# Editing a nanobody against SepF

A lone cysteine sits on a strand of the target, the cell division protein SepF from Acholeplasmataceae. The starting nanobody lays its CDR3 loop along that strand, backbone to backbone, while its framework meets the target's C-terminal end. All structures here are computed, and each effect on binding is a judgement drawn from a predicted interface, not a measurement.

Target sequence: MARKGFKFTEYKDLTGKQKKKSRSLLTSYDRMKYYTVSYGTEAEIFDIANFVLSGRPVLANFNDIPSKEANQMLSFLAGVVYATEGEICQISDTLFLFARKEEYEDGSLYQYIQDTK

Starting nanobody: QVQLQESGGGLVQPGGSLRLSCAASGSTSGIDTMGWYRQAPGKQREQVATISIGGDTKYADSVKGRFTISRDNAKNTVYLQMNSLKPEDTAVYYCNALEVLSRVFRRLSWGQGTQVTVSS

Folding the sequences together gives this model.
């Protein structure tokens, strides 16, 4: 079955129980969380880390904070991603994709990295 | 950071051939996968072909058997040989490179694109 068939129902439209049940049918790209970093706080670091550890890739936008705070967050999150054998991909100047090893296995994140800007 | 420069685009008749080149410069030691993508007017960018540093290739179904991707790792250059060109191949062709910066960090870089026009 082509993965495009599961995009008719967007992840945001599912109930909490449906989201849990349907994860095996959704690609890692379909489960990806877009996260705008507003303040560069420890709470935001933990939000991103917890999404990653729970099996959701995170596309984080650091445009709204200074590079010093962004680099501190990246250093912490690199540890989380390292421990899960995952990768961080800088998509653009301020956009970074964080995911565990397991989330790269279906190929959808690599497809996203190569196909979109 | 890596800079990518495409060349070899142009106007060609249906059935003709073109060879695109993409040279990487700058800090090239981390380049792993390079690829060719295309975008026709009003359409989303689509993968055409990719090649890993180890030589593994992938092609879009629409170009299999007609296009060949290759690379020269010593020159950090990737090539796209395009044969049996069709009007549907008309697009801006972009090169990209995925850099491996460390065990954890990757970075995606794109070229500026080169126009390929296949006149019907």
């Amino acid at each position: 079955m082509a993965r495009k068939g599961f995009k008719f129902t967007e992840y945001k439209d599912l109930t909490g129980k449906q989201k849990k049940k349907s994860r095996s049918l959704l690609t890692s790209y379909d489960r990806m969380k877009y996260y705008t970093v507003s303040y560069g706080t420890e709470a935001e670091i933990f939000d991103i880390a917890n999404f990653v550890l729970s099996g959701r890739p995170v596309l984080a936008n650091f445009n709204d904070i200074p590079s010093k705070e962004a680099n501190q967050m990246l250093s912490f999150l690199a540890g989380v991603v390292y421990a899960t054998e995952g990768e961080i991909c800088q998509i653009s100047d301020t956009l970074f994709l964080f995911a565990r090893k397991e989330e790269y296995e279906d190929g959808s994140l690599y497809q996203y990295i190569q196909d979109t800007k | 950071q890596v800079q990518l420069q495409e060349s070899g685009g142009g106007l060609v008749q249906p059935g003709g051939s073109l060879r695109l080149s993409c040279a990487a410069s700058g800090s090239t030691s981390g380049i792993d996968t390079m690829g060719w993508y295309r975008q026709a007017p009003g359409k989303q960018r689509e993968q055409v072909a990719t090649i890993s540093i180890g030589g593994d290739t992938k092609y879009a179904d629409s170009v299999k058997g007609r296009f060949t991707i290759s690379r020269d790792n010593a020159k950090n250059t990737v090539y796209l040989q395009m044969n049996s060109l069709k009007p549907e191949d008309t697009a801006v062709y972009y090169c990209n490179a995925l850099e491996v910066l460390s065990r954890v960090f990757r970075r995606l870089s794109w070229g500026q694109g080169t126009q390929v026009t296949v006149s019907s």

Residues are numbered sequentially along each chain, not by an antibody scheme, and every edit is to the binder.

## Round 1: arginine 106 to glutamate

Arg106 in CDR3 forms a salt bridge with target Glu87, rests against Cys89, and pairs its backbone with Ile88 and Gln90. With glutamate here, predicted affinity falls sharply. The variant cannot be placed reliably, probably because the edit turns an attraction to Glu87 into repulsion.

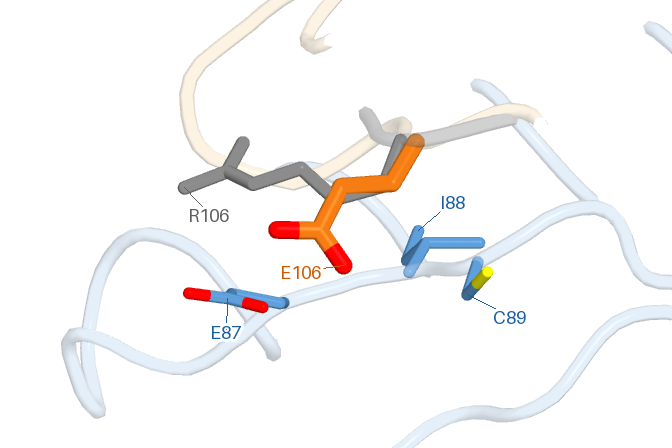
Arginine 106 to glutamate, overlaid on the earlier pose, with the old side chain gray, the new one orange, and target Glu87, Ile88 and Cys89 blue. The close-ups each come from a single predicted structure, whose polar contacts are dashed; some don't hold up in repeat predictions, and the text doesn't count them.

## Round 2: arginine 106 to asparagine

The same arginine, partner to target Glu87, becomes a short, neutral amide. This design is predicted to bind worse than the start, and its pose is uncertain. Avoiding repulsion is apparently not enough, which suggests that arginine's charge or reach contributes.

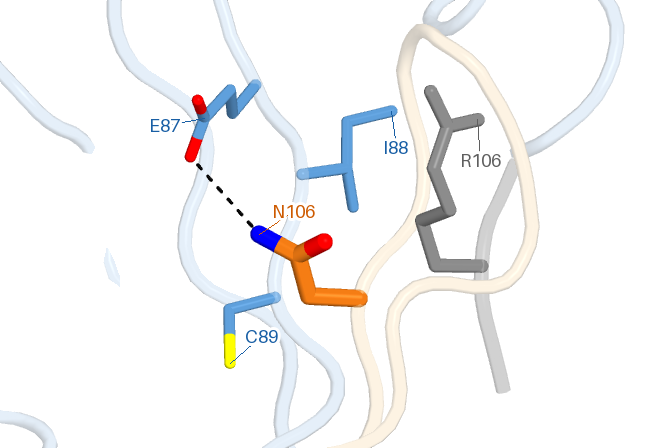
Arginine 106 to asparagine, beside target Glu87, Ile88 and Cys89.

## Round 3: valine 104 to glutamate

Val104 in CDR3 nestles among target Ala78, Val81, Tyr82 and Ile88, and its backbone hydrogen-bonds to that of Ile88. Glutamate is predicted to impair binding severely, so the start remains the running best. No dependable pose emerges; burying a carboxylate in this largely nonpolar patch is probably costly.

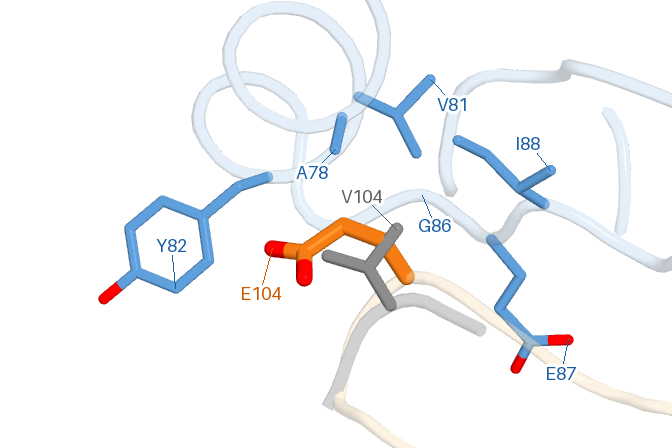
Valine 104 to glutamate, overlaid on the earlier pose among target Ala78, Val81, Tyr82 and Ile88.

## Round 4: threonine 33 to phenylalanine

Thr33 in CDR1 only grazes target Gln114. Predicted affinity rises with phenylalanine, and this design becomes the running best. The ring lies against both Ile113 and Gln114 on the target's C-terminal helix, likely covering surface that threonine is too small to reach.

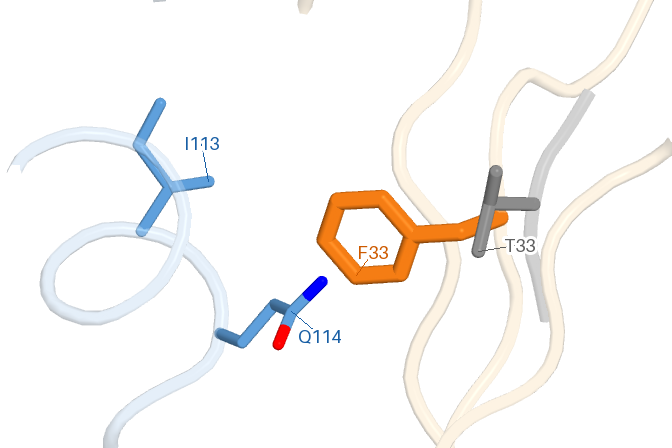
Threonine 33 to phenylalanine, with target Ile113 and Gln114.

## Round 5: arginine 103 to lysine

In the running best, Arg103 of CDR3 leans on target Tyr82 and Glu85 and hydrogen-bonds to the backbone of Glu85 and Gly86. Lysine leaves predicted affinity about unchanged and is not adopted. It keeps only the Tyr82 contact, so those hydrogen bonds seem dispensable while a long, positive side chain remains.

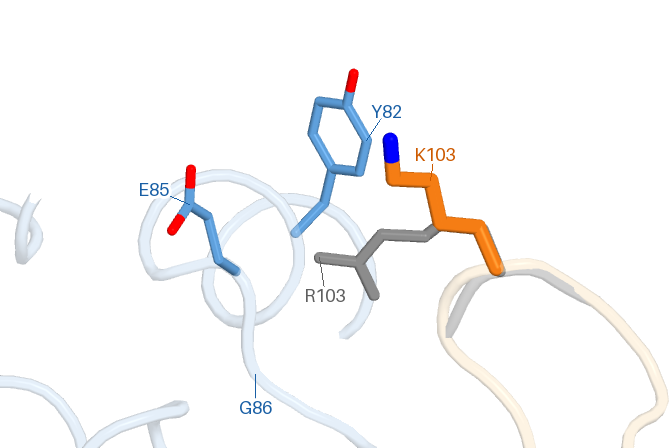
Arginine 103 to lysine, near target Tyr82, Glu85 and Gly86.

## Round 6: arginine 103 to phenylalanine

An aromatic ring now replaces the arginine beside target Tyr82 and Glu85. The variant is predicted to bind far worse. Its placement is unresolved, but the contrast with lysine suggests that this spot near an acidic residue favors positive charge or flexibility.

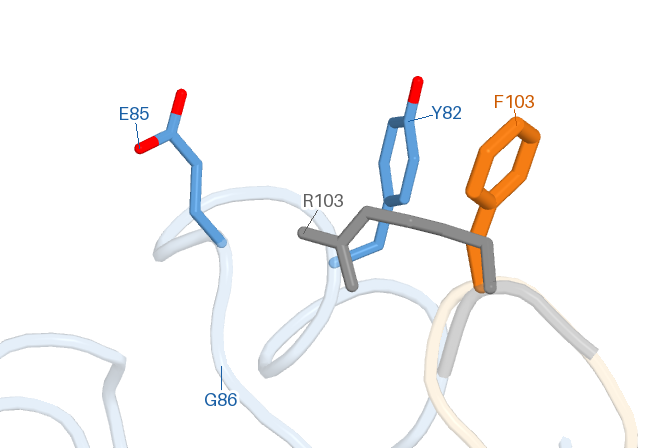
Arginine 103 to phenylalanine, near target Tyr82, Glu85 and Gly86.

## Round 7: asparagine 96 to proline

Asn96, at the base of CDR3, makes only glancing contact with target Gln114. The edit is predicted to impair binding and is dropped. Proline has no consistent contact with the target. So small a loss explains little, though proline may also distort the strand leading into the loop.

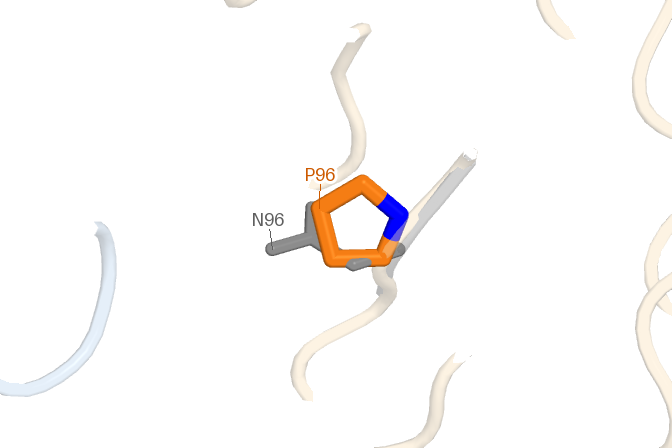
Asparagine 96 to proline, with the old binder overlaid on the new pose and no target residue close enough to draw.

## Round 8: leucine 108 to isoleucine

Leu108 in CDR3 pairs its backbone with that of target Gln90. On switching to its isomer, predicted affinity falls steeply. There is no trustworthy pose to inspect, but isoleucine branches closer to the backbone and may fit less well beside the target strand.

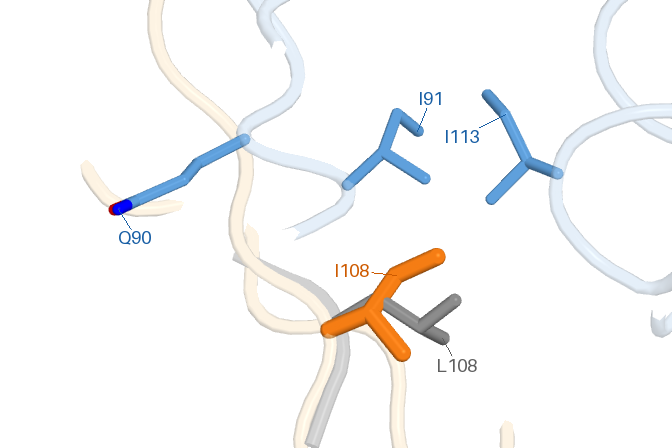
Leucine 108 to isoleucine, overlaid on the earlier pose by target Gln90, Ile91 and Ile113.

## Round 9: serine 52 to asparagine

Ser52 in CDR2 has no lasting contact with the target. Asparagine is predicted to improve binding and joins Phe33 in the running best. It makes no stable contact either, but binder Lys58 gains a salt bridge to target Asp115, and binder Leu108 meets target Ile91. The benefit may be indirect; the contacts do not show how it arises.

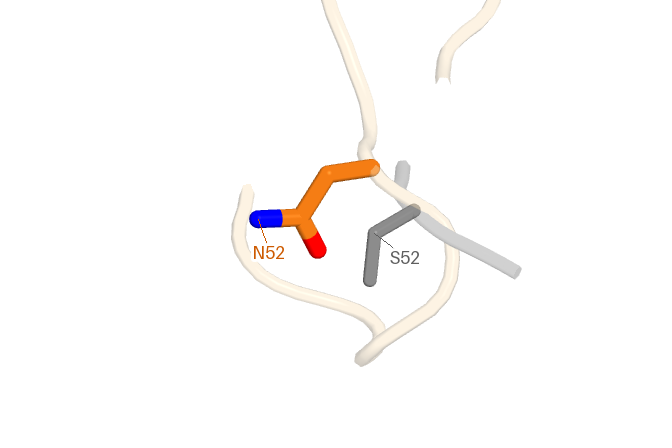
Serine 52 to asparagine, with no target residue near enough to draw.

## Round 10: arginine 106 to tyrosine

Arg106 still holds its salt bridge to target Glu87 and lies against Cys89. Tyrosine is predicted to bind much worse, and the complex has no reliable arrangement. Bulk and a hydroxyl apparently cannot replace the positive charge, which every substitute tried here lacks.

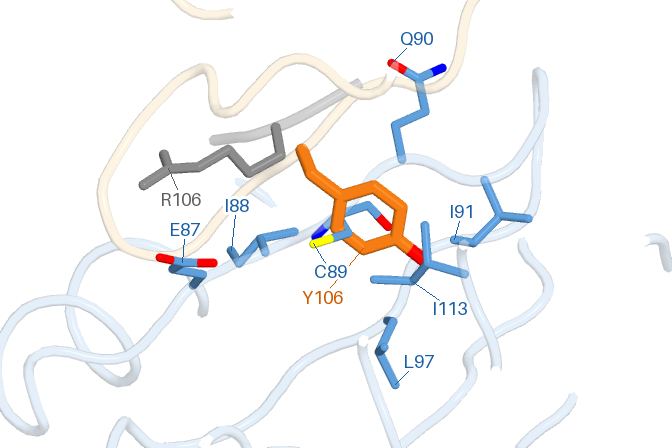
Arginine 106 to tyrosine, overlaid on the earlier pose, with target residues including Glu87, Cys89 and Ile91.

## Round 11: leucine 108 to isoleucine

With Asn52 in the binder, Leu108 touches target Ile91 as well as pairing with Gln90. Isoleucine in this setting is predicted to impair binding. The backbone pairing survives, but the side chain trades target Ile91 for Ile113, and binder Lys58 loses its salt bridge. Side-chain shape seems to matter even when the backbone stays engaged.

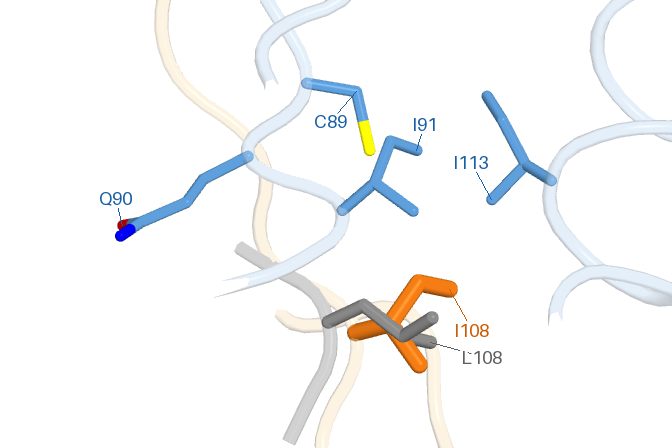
Leucine 108 to isoleucine, among target Cys89, Gln90, Ile91 and Ile113.

## Round 12: leucine 98 to glutamine

Leu98 in CDR3 makes a hydrophobic contact with target Ile113. Predicted affinity falls a long way with glutamine. The pose is too uncertain to read, but a polar amide is plausibly a poor partner for isoleucine's hydrocarbon surface.

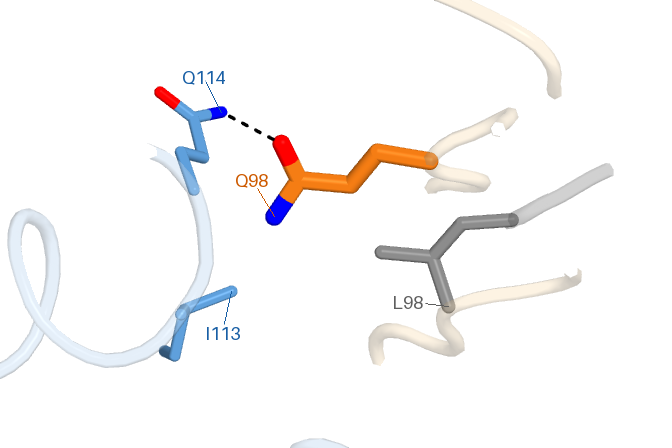
Leucine 98 to glutamine, beside target Ile113 and Gln114.

## Round 13: phenylalanine 33 to leucine

Phe33 spans target Ile113 and Gln114. With the smaller leucine, the design is predicted to bind worse. Only Gln114 stays in reach, the pose shifts, and binder Leu98 and Lys58 part from target Ile113 and Asp115 respectively. The ring may help hold these other contacts in register.

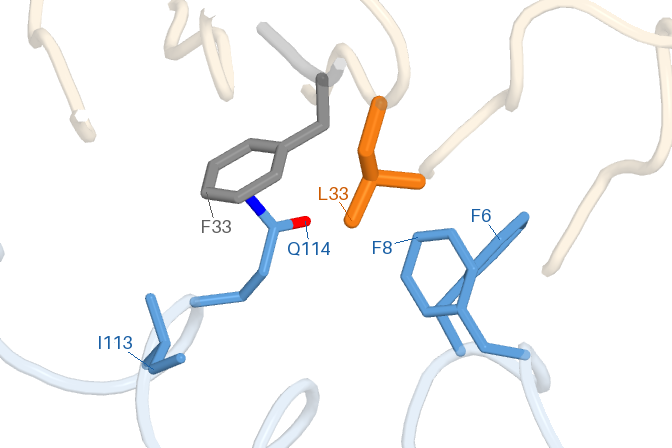
Phenylalanine 33 to leucine, with target Phe6, Phe8, Ile113 and Gln114.

## Round 14: phenylalanine 33 to isoleucine

The ring against target Ile113 and Gln114 becomes a beta-branched side chain. Predicted affinity falls, so Phe33 stays. Isoleucine merely brushes Gln114. Binder Arg45 picks up target Lys117, but binder Lys58, Leu98 and Leu108 lose target Asp115, Ile113 and Ile91 respectively. Hydrophobicity alone seems insufficient here.

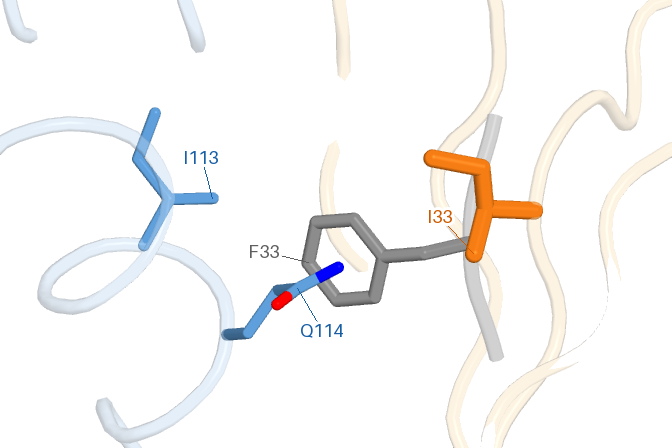
Phenylalanine 33 to isoleucine, with target Ile113 and Gln114.

## Round 15: phenylalanine 105 to methionine

Phe105 in CDR3 sits against target Ala78 and Ile88. The methionine variant is predicted to bind better and becomes the running best. Met105 contacts target Ile88 and Phe96, with a backbone hydrogen bond to Glu87.

The nanobody also repositions: its Val104 leaves target Ala78 and Ile88, while its Asp32 settles against target Phe8 and Tyr110, hydrogen-bonding to the latter. Methionine's flexible chain may permit a fit that brings CDR1 closer.

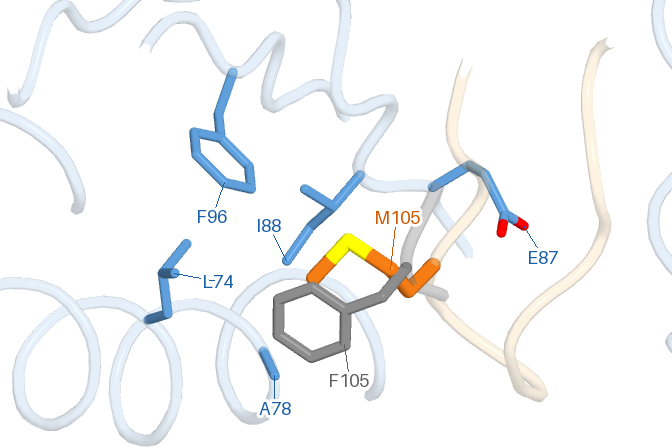
Phenylalanine 105 to methionine, among target Leu74, Ala78, Glu87, Ile88 and Phe96.

## Round 16: methionine 105 to leucine

Met105, touching target Ile88 and Phe96, is exchanged for a branched residue of similar size. The edit is predicted to impair binding. Leucine keeps Ile88 but loses Phe96 and the bond to Glu87, although binder Tyr37 gains packing against target Gln114. A long, unbranched chain probably suits this recess better than a fork or a ring.

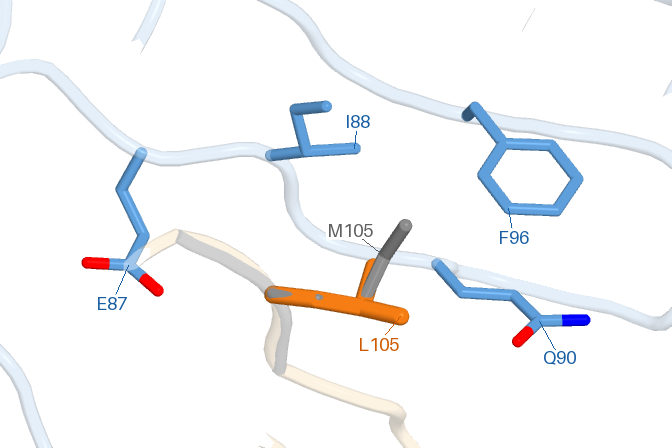
Methionine 105 to leucine, with target Glu87, Ile88, Gln90 and Phe96.

## Round 17: arginine 107 to glutamine

Arg107 in CDR3 lies along target Gln90. With glutamine, predicted affinity falls sharply. The new residue keeps that contact and adds a hydrogen bond, and binder Leu108 reaches target Ile113. However, the pose moves and binder Asp32 loses target Phe8 and Tyr110, which likely outweighs the local gains.

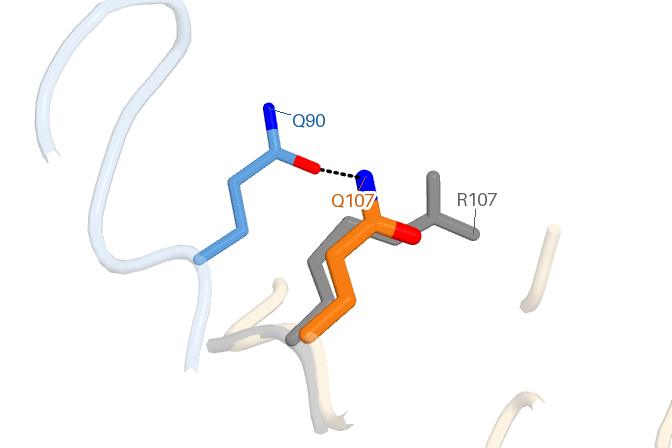
Arginine 107 to glutamine, beside target Gln90.

## Round 18: phenylalanine 33 to leucine

In the Met105 design, Phe33 touches target Tyr110 along with Ile113 and Gln114. Here leucine is predicted to bind far worse. It retains only Gln114, the nanobody shifts, and binder Asp32 separates from target Phe8 and Tyr110. The penalty may exceed that of round 13 because more now depends on the ring.

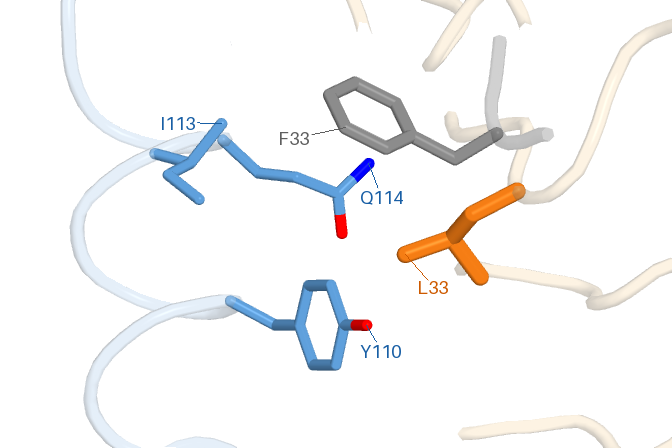
Phenylalanine 33 to leucine, facing target Tyr110, Ile113 and Gln114.

## Round 19: phenylalanine 33 to histidine

A smaller, polar ring takes the place of Phe33 against target Tyr110, Ile113 and Gln114. This is predicted to impair binding greatly. Histidine hardly reaches Gln114, and binder Asp32 loses its contacts as the pose changes. Framework Tyr37, Arg45 and Trp110 gain contacts with target Gln114, Lys117 and Thr116 respectively, without compensating. The position seems to need a ring that is both broad and nonpolar.

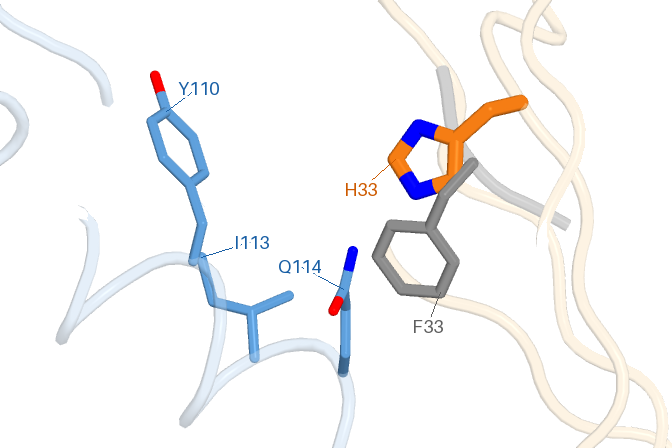
Phenylalanine 33 to histidine, facing target Tyr110, Ile113 and Gln114.

## The overall best design

The best design comes from round 15 and carries threonine 33 to phenylalanine, serine 52 to asparagine and phenylalanine 105 to methionine.

Final sequence: QVQLQESGGGLVQPGGSLRLSCAASGSTSGIDFMGWYRQAPGKQREQVATINIGGDTKYADSVKGRFTISRDNAKNTVYLQMNSLKPEDTAVYYCNALEVLSRVMRRLSWGQGTQVTVSS

It is predicted to bind far better than the start, with a confidently modelled interface. In this complex, binder Asn52 hydrogen-bonds to target Glu10, a contact not seen when that edit is first made.

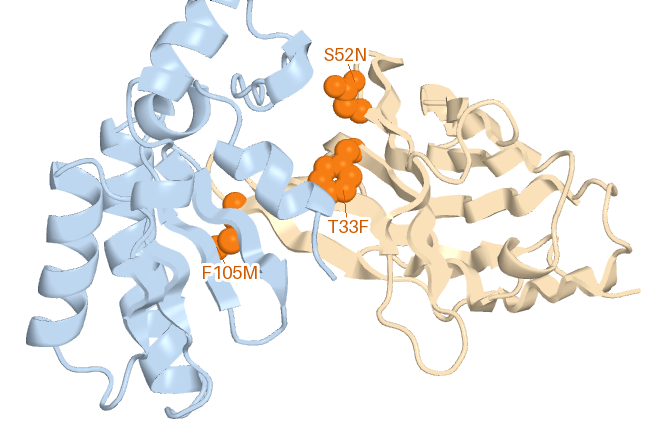
The whole final complex, with the target pale blue, the binder pale orange and the side chains that differ from the start as orange spheres.

## What this target wants from a binder

The predictions favor a CDR3 that pairs with the backbone of target Ile88 and Gln90 through binder positions 104, 106 and 108. Along that loop they prefer arginine or lysine at 103, nonpolar valine at 104, flexible methionine at 105, arginine at 106 opposite target Glu87, arginine at 107 and leucine at 108.

At the target's C-terminal helix, they favor binder Phe33 and Leu98 against Ile113, with binder Asp32 meeting target Tyr110. Asparagine is preferred to serine at binder position 52, for less certain reasons.

They disfavor removing positive charge at 103, 106 or 107, adding polarity at 98 or charge at 104, shrinking the ring at 33, and placing proline at 96, leucine at 105 or isoleucine at 108. A new local contact can accompany weaker predicted binding, so each edit is best judged across the whole interface.